How can a small helical protein grip a surface where greasy side chains lie right beside charges of both signs? That is the problem posed by this site on a DUF3168 domain-containing protein from Exiguobacterium. Covering hydrocarbon is generally favorable, but covering a charge strips away its water, a cost that a suitable partner must repay.

Target sequence: MNGILYELQVALLMRLKALVGVPVFDYVAKGTALPYVTIGEYTGVLFDAKDFDGLEPTVTLHAWSEAKGKAEAMKLLAKMEDALRDPLPLREGHSVIVQRPEFQTVLQEGTNITSYSGDVNTYHGVLRVRFKIIKGVI

Starting binder, a 93-residue miniprotein: MSEYLKKLLKEIKALQKVRKKTEKKIKKVLKKYPDNPLTQKFARITNIFKDAIQEAEQDVDNPDEMERELKNIKKTFKRFKKRFKEHVKELEQ

Predicted structure:
């Protein structure tokens, strides 16, 4: 197994795919139909960690919607937050000690005023979750 | 402050006391076996728990979130203590 971040991504994908009710990706091909959720960047982590103790990553998750108004993005964020209320079980014996939402917002992406321009308003929900994870303690 | 919050803060203080006692036990074992890598790991991990408890204490405006965090910290710390006890038993055989 390649490490704590890989196991975290596997657990995030499994939990979100099971509970959010829209497709969940870590990579999105062009043309993929909205709405969907993506697992974005991992921050606050040193990849040179030969750290036998653990990691404190922050994960940015995204909800993407082209519905009229913010409601769909807000509902997706609520589902993502609810799905991540309980600590994730990680393989390889890793333990999630802290799993805390630290930030969420809804942004309007794109400034399309009409559909005749071929562009549509995209609403973007952002959820940032901070973790403290102990590498297999034994 | 609400009675619910007062209860949670009391539980946080109790958990930090248990963590401090466990840390002292780990340091005593580390003095006996200073080069043992697993004992060194247990010593370092207590600091992760120290920080997690302190951060949970800061959620005074969100007692439901504090309770959820505290519940998980208690669960993982109990497992940590059990593993440390097993380690000491094996080390001193």
């Amino acid at each position: 197994m390649n490490g704590i971040l890989y196991e975290l991504q596997v657990a995030l994908l499994m939990r979100l795919k099971a509970l959010v009710g829209v497709p969940v990706f870590d990579y999105v091909a062009k043309g993929t139909a909205l709405p969907y959720v993506t697992i974005g960047e991992y921050t606050g982590v040193l990849f040179d960690a030969k750290d036998f103790d653990g990691l404190e990553p922050t994960v940015t998750l995204h909800a993407w919607s082209e519905a009229k108004g913010k409601a769909e993005a807000m509902k997706l964020l609520a589902k993502m937050e609810d799905a991540l209320r309980d600590p994730l079980p990680l393989r390889e014996g890793h333990s999630v000690i802290v799993q805390r939402p630290e930030f969420q917002t809804v942004l309007q992406e794109g400034t399309n005023i009409t559909s005749y321009s071929g562009d549509v308003n995209t609403y973007h929900g952002v959820l940032r979750v901070r973790f403290k994870i102990i590498k297999g303690v034994i | 402050m609400s009675e619910y919050l007062k209860k949670l803060l009391k539980e946080i203080k109790a958990l930090q006391k248990v963590r401090k006692k466990t840390e002292k036990k780990i340091k005593k074992v580390l003095k006996k076996y200073p080069d043992n890598p697993l004992t060194q790991k247990f010593a370092r991990i207590t600091n992760i728990f120290k920080d997690a408890i302190q951060e949970a204490e800061q959620d005074v405006d969100n007692p439901d979130e504090m309770e959820r965090e505290l519940k998980n910290i208690k669960k993982t710390f109990k497992r940590f203590k059990k593993r440390f006890k097993e380690h000491v038993k094996e080390l001193e055989q």

The target's strands present hydrophobic I97 and I134, basic R100, R130 and K132, and acidic D53. The binder meets them mainly with its second and third helices. All structures and outcomes here are computed predictions, untested by experiment. Each mutant is made from and compared with the template, meaning the best design so far.

## Mutant 1: F49I and E55R

Both mutations fall in helix 2, where F49 rests against the target's I97 and I134. E55 forms salt bridges with target R130 and K132 and a backbone hydrogen bond to target R100.

The mutant comes out far behind in the prediction. It cannot be placed reliably on the target, so there are no new contacts to read. Putting arginine among positive charges is a plausible cause, but losing the aromatic ring may also matter.

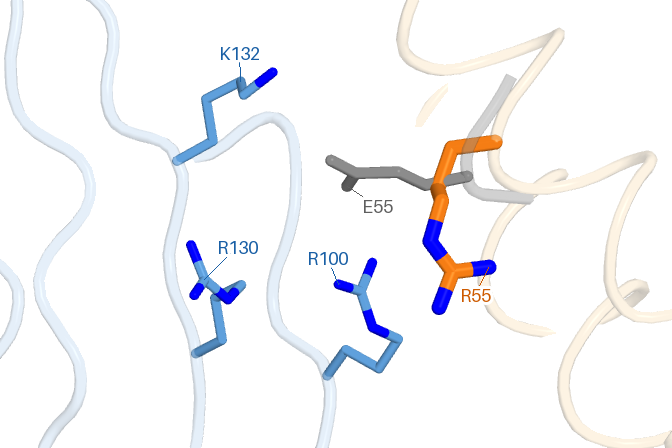
E55R near target R100, R130 and K132, with the old side chain in gray, the new one in orange and target residues in blue. In every panel, a dashed line is a polar contact in that particular model; the text follows the consensus of the predictions, so the two can differ.

## Mutant 2: K41I and E69G

K41, in helix 2, grazes the target's D53, K135, V137 and I138. E69, in helix 3, pairs with target R100.

The prediction is essentially unchanged, and the starting design remains the template. I41 lies against target D53, while G69 has no lasting contact. The E69 salt bridge seems dispensable, unless the two mutations offset each other.

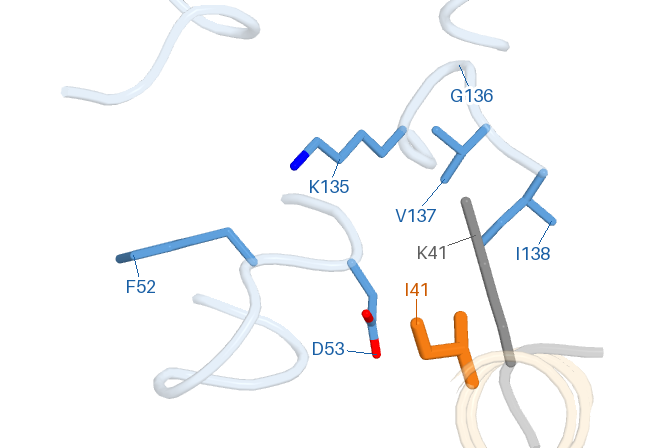
K41I beside target F52, D53 and K135 through I138.

## Mutant 3: R44K and A52E

In helix 2, R44 leans on the target's D53 and forms a salt bridge with it. A52 makes only glancing contact with target I97, V98 and K132.

The modelled interface deteriorates sharply, leaving no trustworthy arrangement of the complex. Glutamate may be too large or polar for the space alanine occupies, or lysine may fail to reproduce arginine's hydrogen bonds. This pair cannot separate those explanations.

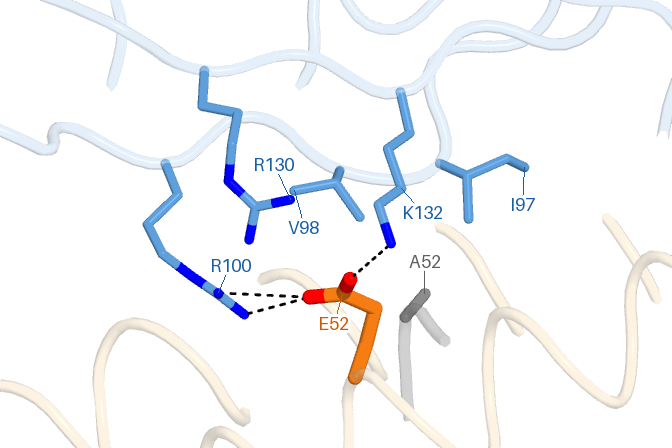
A52E with target I97, V98, R100, R130 and K132.

## Mutant 4: I73L

I73 sits in helix 3, just within reach of the target's I97.

Leucine comes out ahead in the prediction, and I73L joins the template. Its contact with target I97 is still marginal, so the contacts do not explain the gain. Leucine generally suits a helix better than a beta-branched residue like isoleucine, which may help the binder hold its shape.

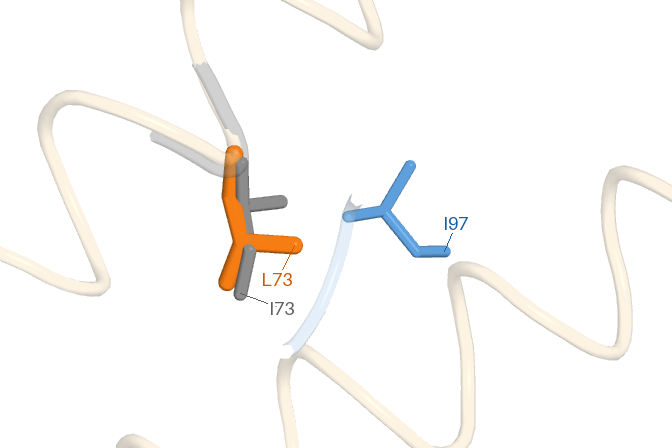
I73L next to target I97.

## Mutant 5: T76M

T76, roughly a turn further along helix 3, presses on the target's I97.

The modelled interface holds level, and threonine stays. M76 covers the same target residue, while the binder's R79 loses its hydrogen bond to target S95. Extra hydrophobic length appears to bring no net benefit.

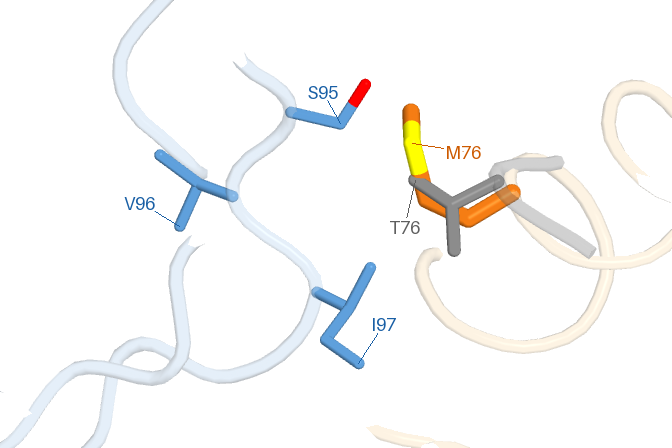
T76M alongside target S95, V96 and I97.

## Mutant 6: R83A

R83, late in helix 3, lies against I138 at the end of the target chain.

Trimming it to alanine makes little difference to the prediction, and the template is kept. A83 has no persistent partner, suggesting that this peripheral contact contributes little.

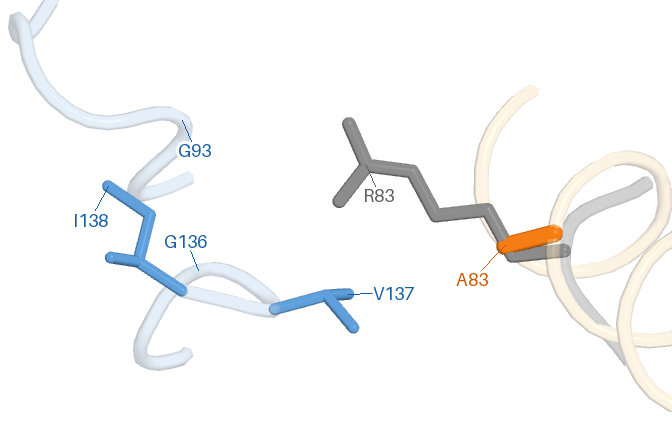
R83A near target G93, G136, V137 and I138.

## Mutant 7: E55A and R68S

The binder's E55 bridges to target R130 and K132. R68, in helix 3, rests on target R85 although both are positive.

This pair falls far behind the template in the prediction. A55 makes no stable contact, and S68 only brushes target R85. Lost salt bridges are a likely cause, though reduced packing at position 68 could share the blame.

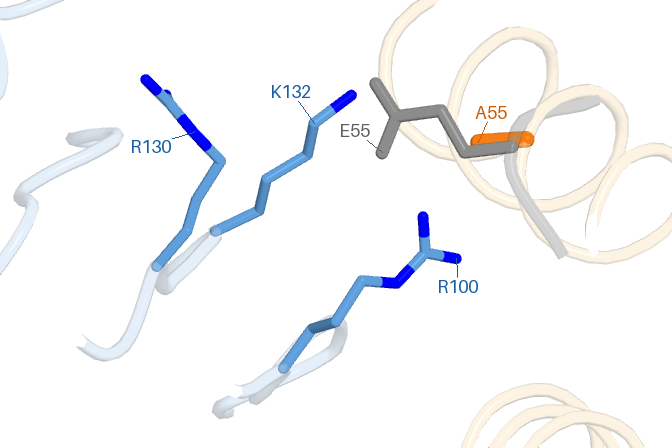
E55A facing target R100, R130 and K132.

## Mutant 8: E55K

Here E55, the binder's partner for target R130 and K132, changes alone.

The modelled interface deteriorates. K55 puts a positive charge near those same basic residues, and new packing between binder I48 and target K132 does not make up the difference. Attraction has probably turned into repulsion.

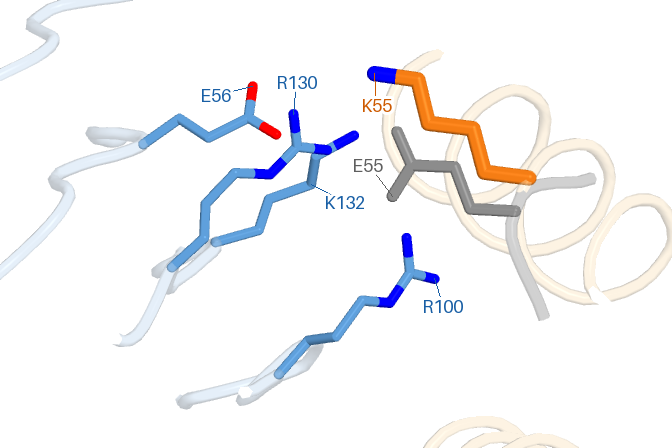
E55K among target E56, R100, R130 and K132.

## Mutant 9: R68L

Leucine replaces the binder's R68, which lies against the similarly charged target R85.

In the prediction, the mutant comes out behind. L68 still contacts target R85, and binder E65 even gains a salt bridge to it, so the contacts leave the result unexplained. Arginines can stack through their flat guanidinium groups, and perhaps leucine cannot replace such an interaction.

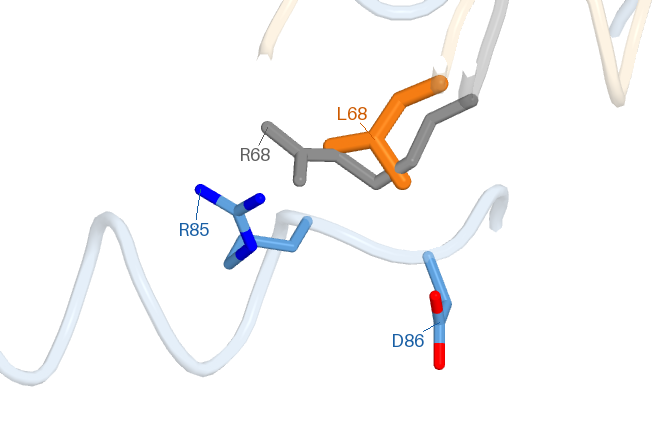
R68L beside target R85 and D86.

## Mutant 10: A56R and R68I

A56, in helix 2, has no regular contact with the target, whereas the binder's R68 meets target R85.

Together the mutations worsen the modelled interface. I68 keeps contact with target R85, and R56 brings a positive charge close to target R100. Binder E65 also ends up near the acidic target E81. These repulsions, the loss of R68, or both could be responsible.

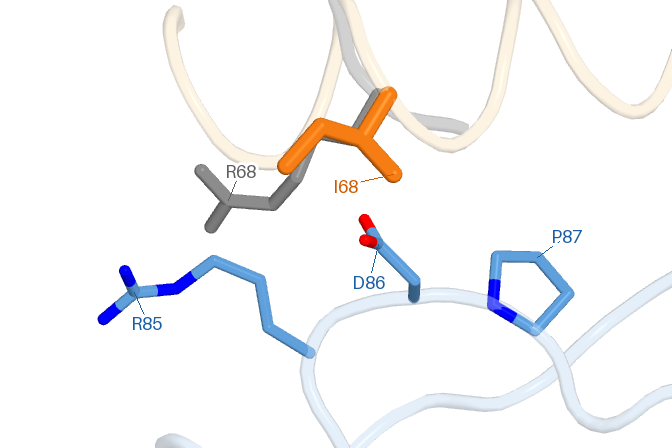
R68I with target R85, D86 and P87.

## Mutant 11: K41P and E55S

In the current template, K41 lies against target D53, and E55 pairs with target R130 and K132.

The predicted interface deteriorates badly. P41 touches target D53 and I138, and binder R83 gains a hydrogen bond to the backbone of target G93, but S55 has no steady partner. The missing acid probably hurts, and proline, which lacks a backbone amide hydrogen, may also disturb helix 2.

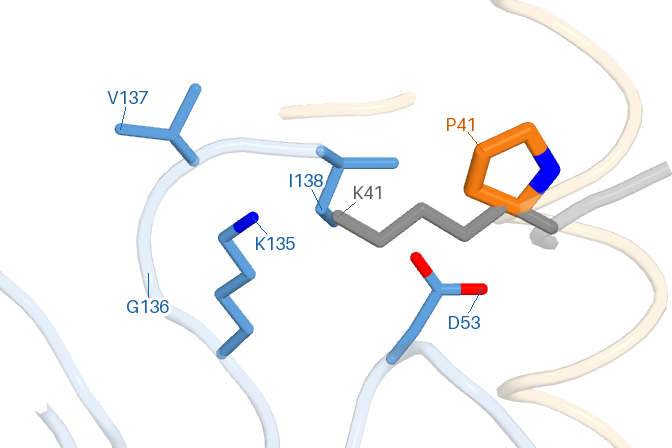
K41P near target D53 and K135 through I138.

## Mutant 12: L73V

The binder's L73 makes only faint contact with target I97.

Valine comes out behind in the prediction, although it skims target I97 much as leucine does. Both beta-branched residues examined here trail leucine, which fits an effect on helix stability or packing within the binder.

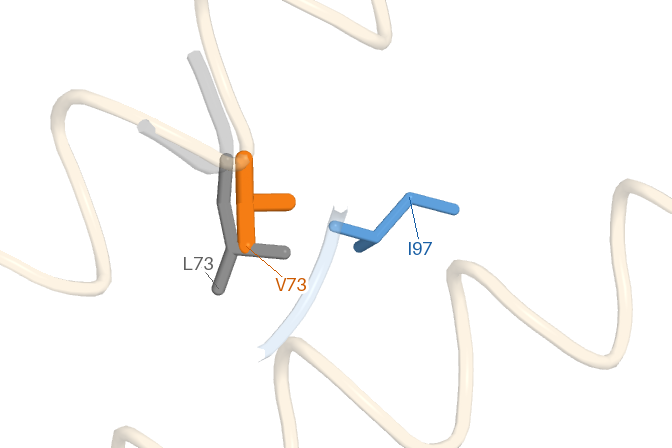
L73V next to target I97.

## Mutant 13: E55W

A large aromatic side chain replaces binder E55, which is salt-bridged to target R130 and K132.

The mutant lands far behind in the prediction. W55 spreads over target V98, R100 and R130, and binder R44 gains packing against target D53. Added contact apparently cannot substitute for a complementary charge at this basic patch.

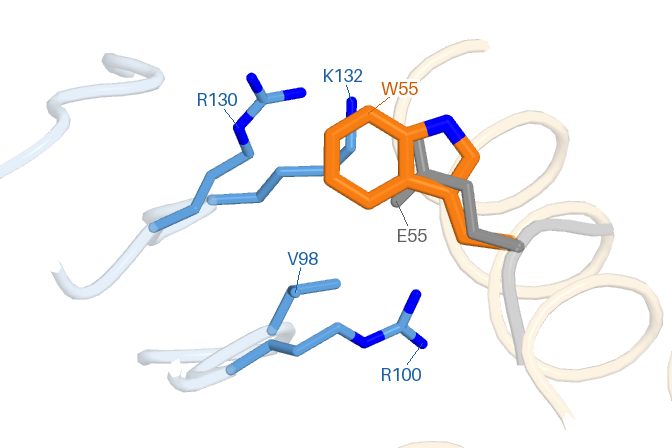
W55, from the E55W mutation, with target V98, R100, R130 and K132.

## Mutant 14: R79K

R79, in helix 3, forms a hydrogen bond with the target's S95.

Mutant and template are about even in the prediction, so arginine is retained. K79 keeps the charge but has no sustained target contact, suggesting that the hydrogen bond is a minor contributor.

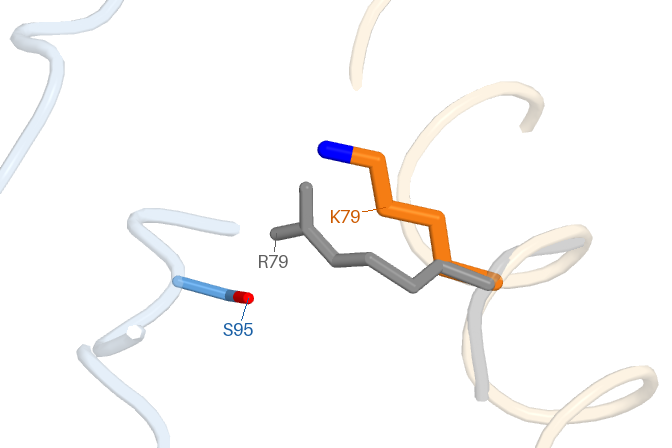
R79K near target S95.

## Mutant 15: K41M and R83Y

The binder's K41 contacts target D53, and its R83 contacts target I138.

With both replaced, the modelled interface deteriorates. M41 and Y83 preserve those contacts, and each also reaches target V137, so lost packing is not the explanation. Removing positive charge near target D53 might cost something, but K41I was tolerated in mutant 2, and neither mutation is isolated here.

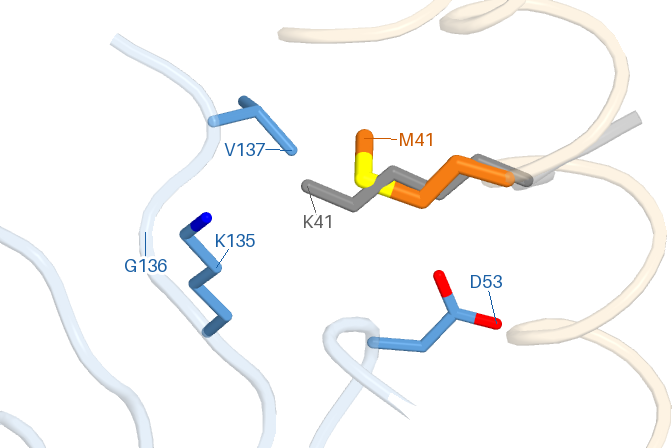
K41M beside target D53, K135, G136 and V137.

## Mutant 16: I48H

I48, in helix 2, lightly touches the target's I97 and K132.

The modelled interface improves, and I48H is carried forward with I73L. H48 settles against target F47 and I134 and hydrogen-bonds to target D48. Histidine probably suits this mixed surface because it offers both a flat ring and polar nitrogens. The gain comes despite changes elsewhere: binder F49 loses contact with target I134, and binder E55 gives up its bridge to target K132 and sits near the acidic target E102.

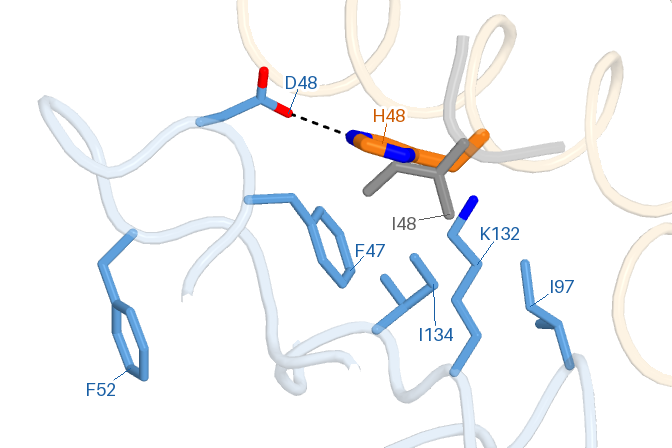
I48H among target F47, D48, F52, I97, K132 and I134.

## Mutant 17: D59L

D59, in the loop between helices 2 and 3, forms a salt bridge with the target's R100.

The prediction hardly moves, and aspartate stays. L59 lies against target R100 instead. Binder E55 trades a salt bridge to that arginine for a backbone hydrogen bond and is no longer close to target E102, while binder H48 loses contact with target F47. These gains and losses may roughly cancel.

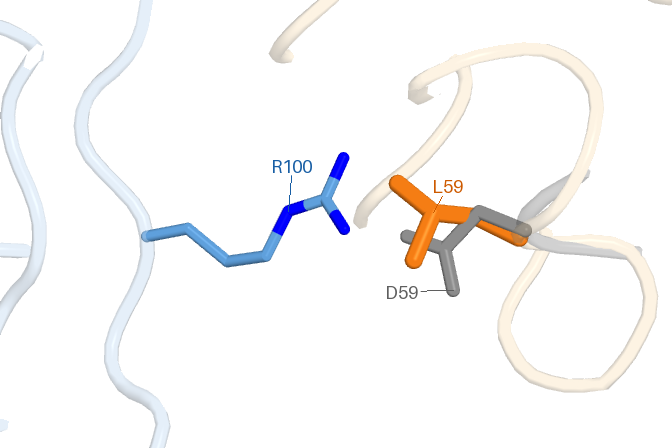
D59L next to target R100.

## Mutant 18: K41S and Q93S

The binder's K41 rests against target D53. Q93, at the binder's C-terminus, has no consistent contact with the target.

This mutant comes out ahead in the prediction, and both mutations enter the template. S41 hydrogen-bonds to target D53, while S93 remains without a partner. Binder I45 gains packing against target D53, and binder T76 against target S95. A short hydroxyl side chain may let helix 2 sit more snugly, making K41S the likelier contributor, but neither mutation is tested alone.

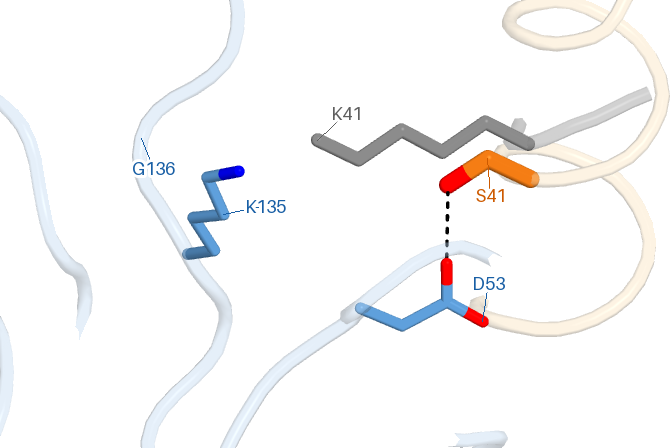
K41S with target D53, K135 and G136.

## The resulting design

The best design overall is mutant 18, which carries K41S, I48H, I73L and Q93S. It comes out far ahead of the starting binder in the prediction, and its interface is modelled with confidence.

Final sequence: MSEYLKKLLKEIKALQKVRKKTEKKIKKVLKKYPDNPLTQSFARITNHFKDAIQEAEQDVDNPDEMERELKNLKKTFKRFKKRFKEHVKELES

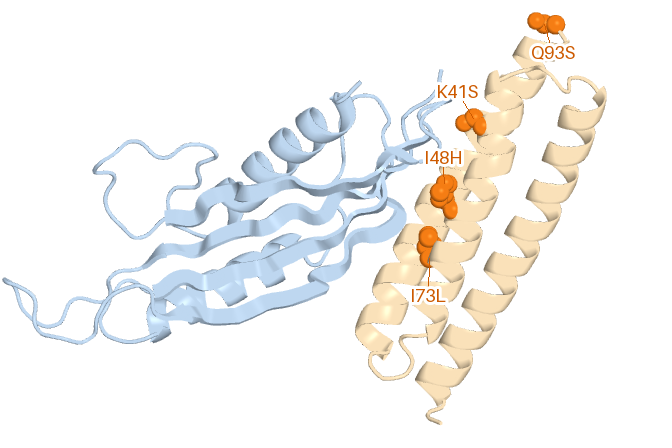
The whole final complex, with the target in pale blue, the binder in pale orange and side chains that differ from the start as orange spheres.

## What this target wants

Most clearly, the predictions favor glutamate at binder position 55, facing the target's basic patch, where it finally pairs with R100 and R130. Every mutant that replaces it falls behind, including the single substitutions to lysine and tryptophan.

Along helix 2, the favored design answers the target's acids with polar groups. S41 hydrogen-bonds to target D53, and R44 bridges to target D48, D51 and D53. Histidine is preferred to isoleucine at position 48, where its contact with target F47 persists in the final model, though its hydrogen bond does not. Binder I45 and F49 supply hydrophobic cover for target I134 and I97, respectively, and binder N72 hydrogen-bonds to the backbone of target V96, but none of these is tested alone.

In helix 3, the predictions favor leucine at 73 and arginine at 68, despite the neighboring positive charge on the target. Binder positions 59, 76, 79 and 83, and probably 69, tolerate at least one substitution.

The predictions argue against removing or reversing the charge at 55, placing beta-branched residues at 73, or swapping R68 for an aliphatic residue. Paired mutations also suggest caution about crowding position 52 or adding positive charge at 56. Above all, extra hydrophobic contact alone is no reliable route to a better predicted interface on this charged surface.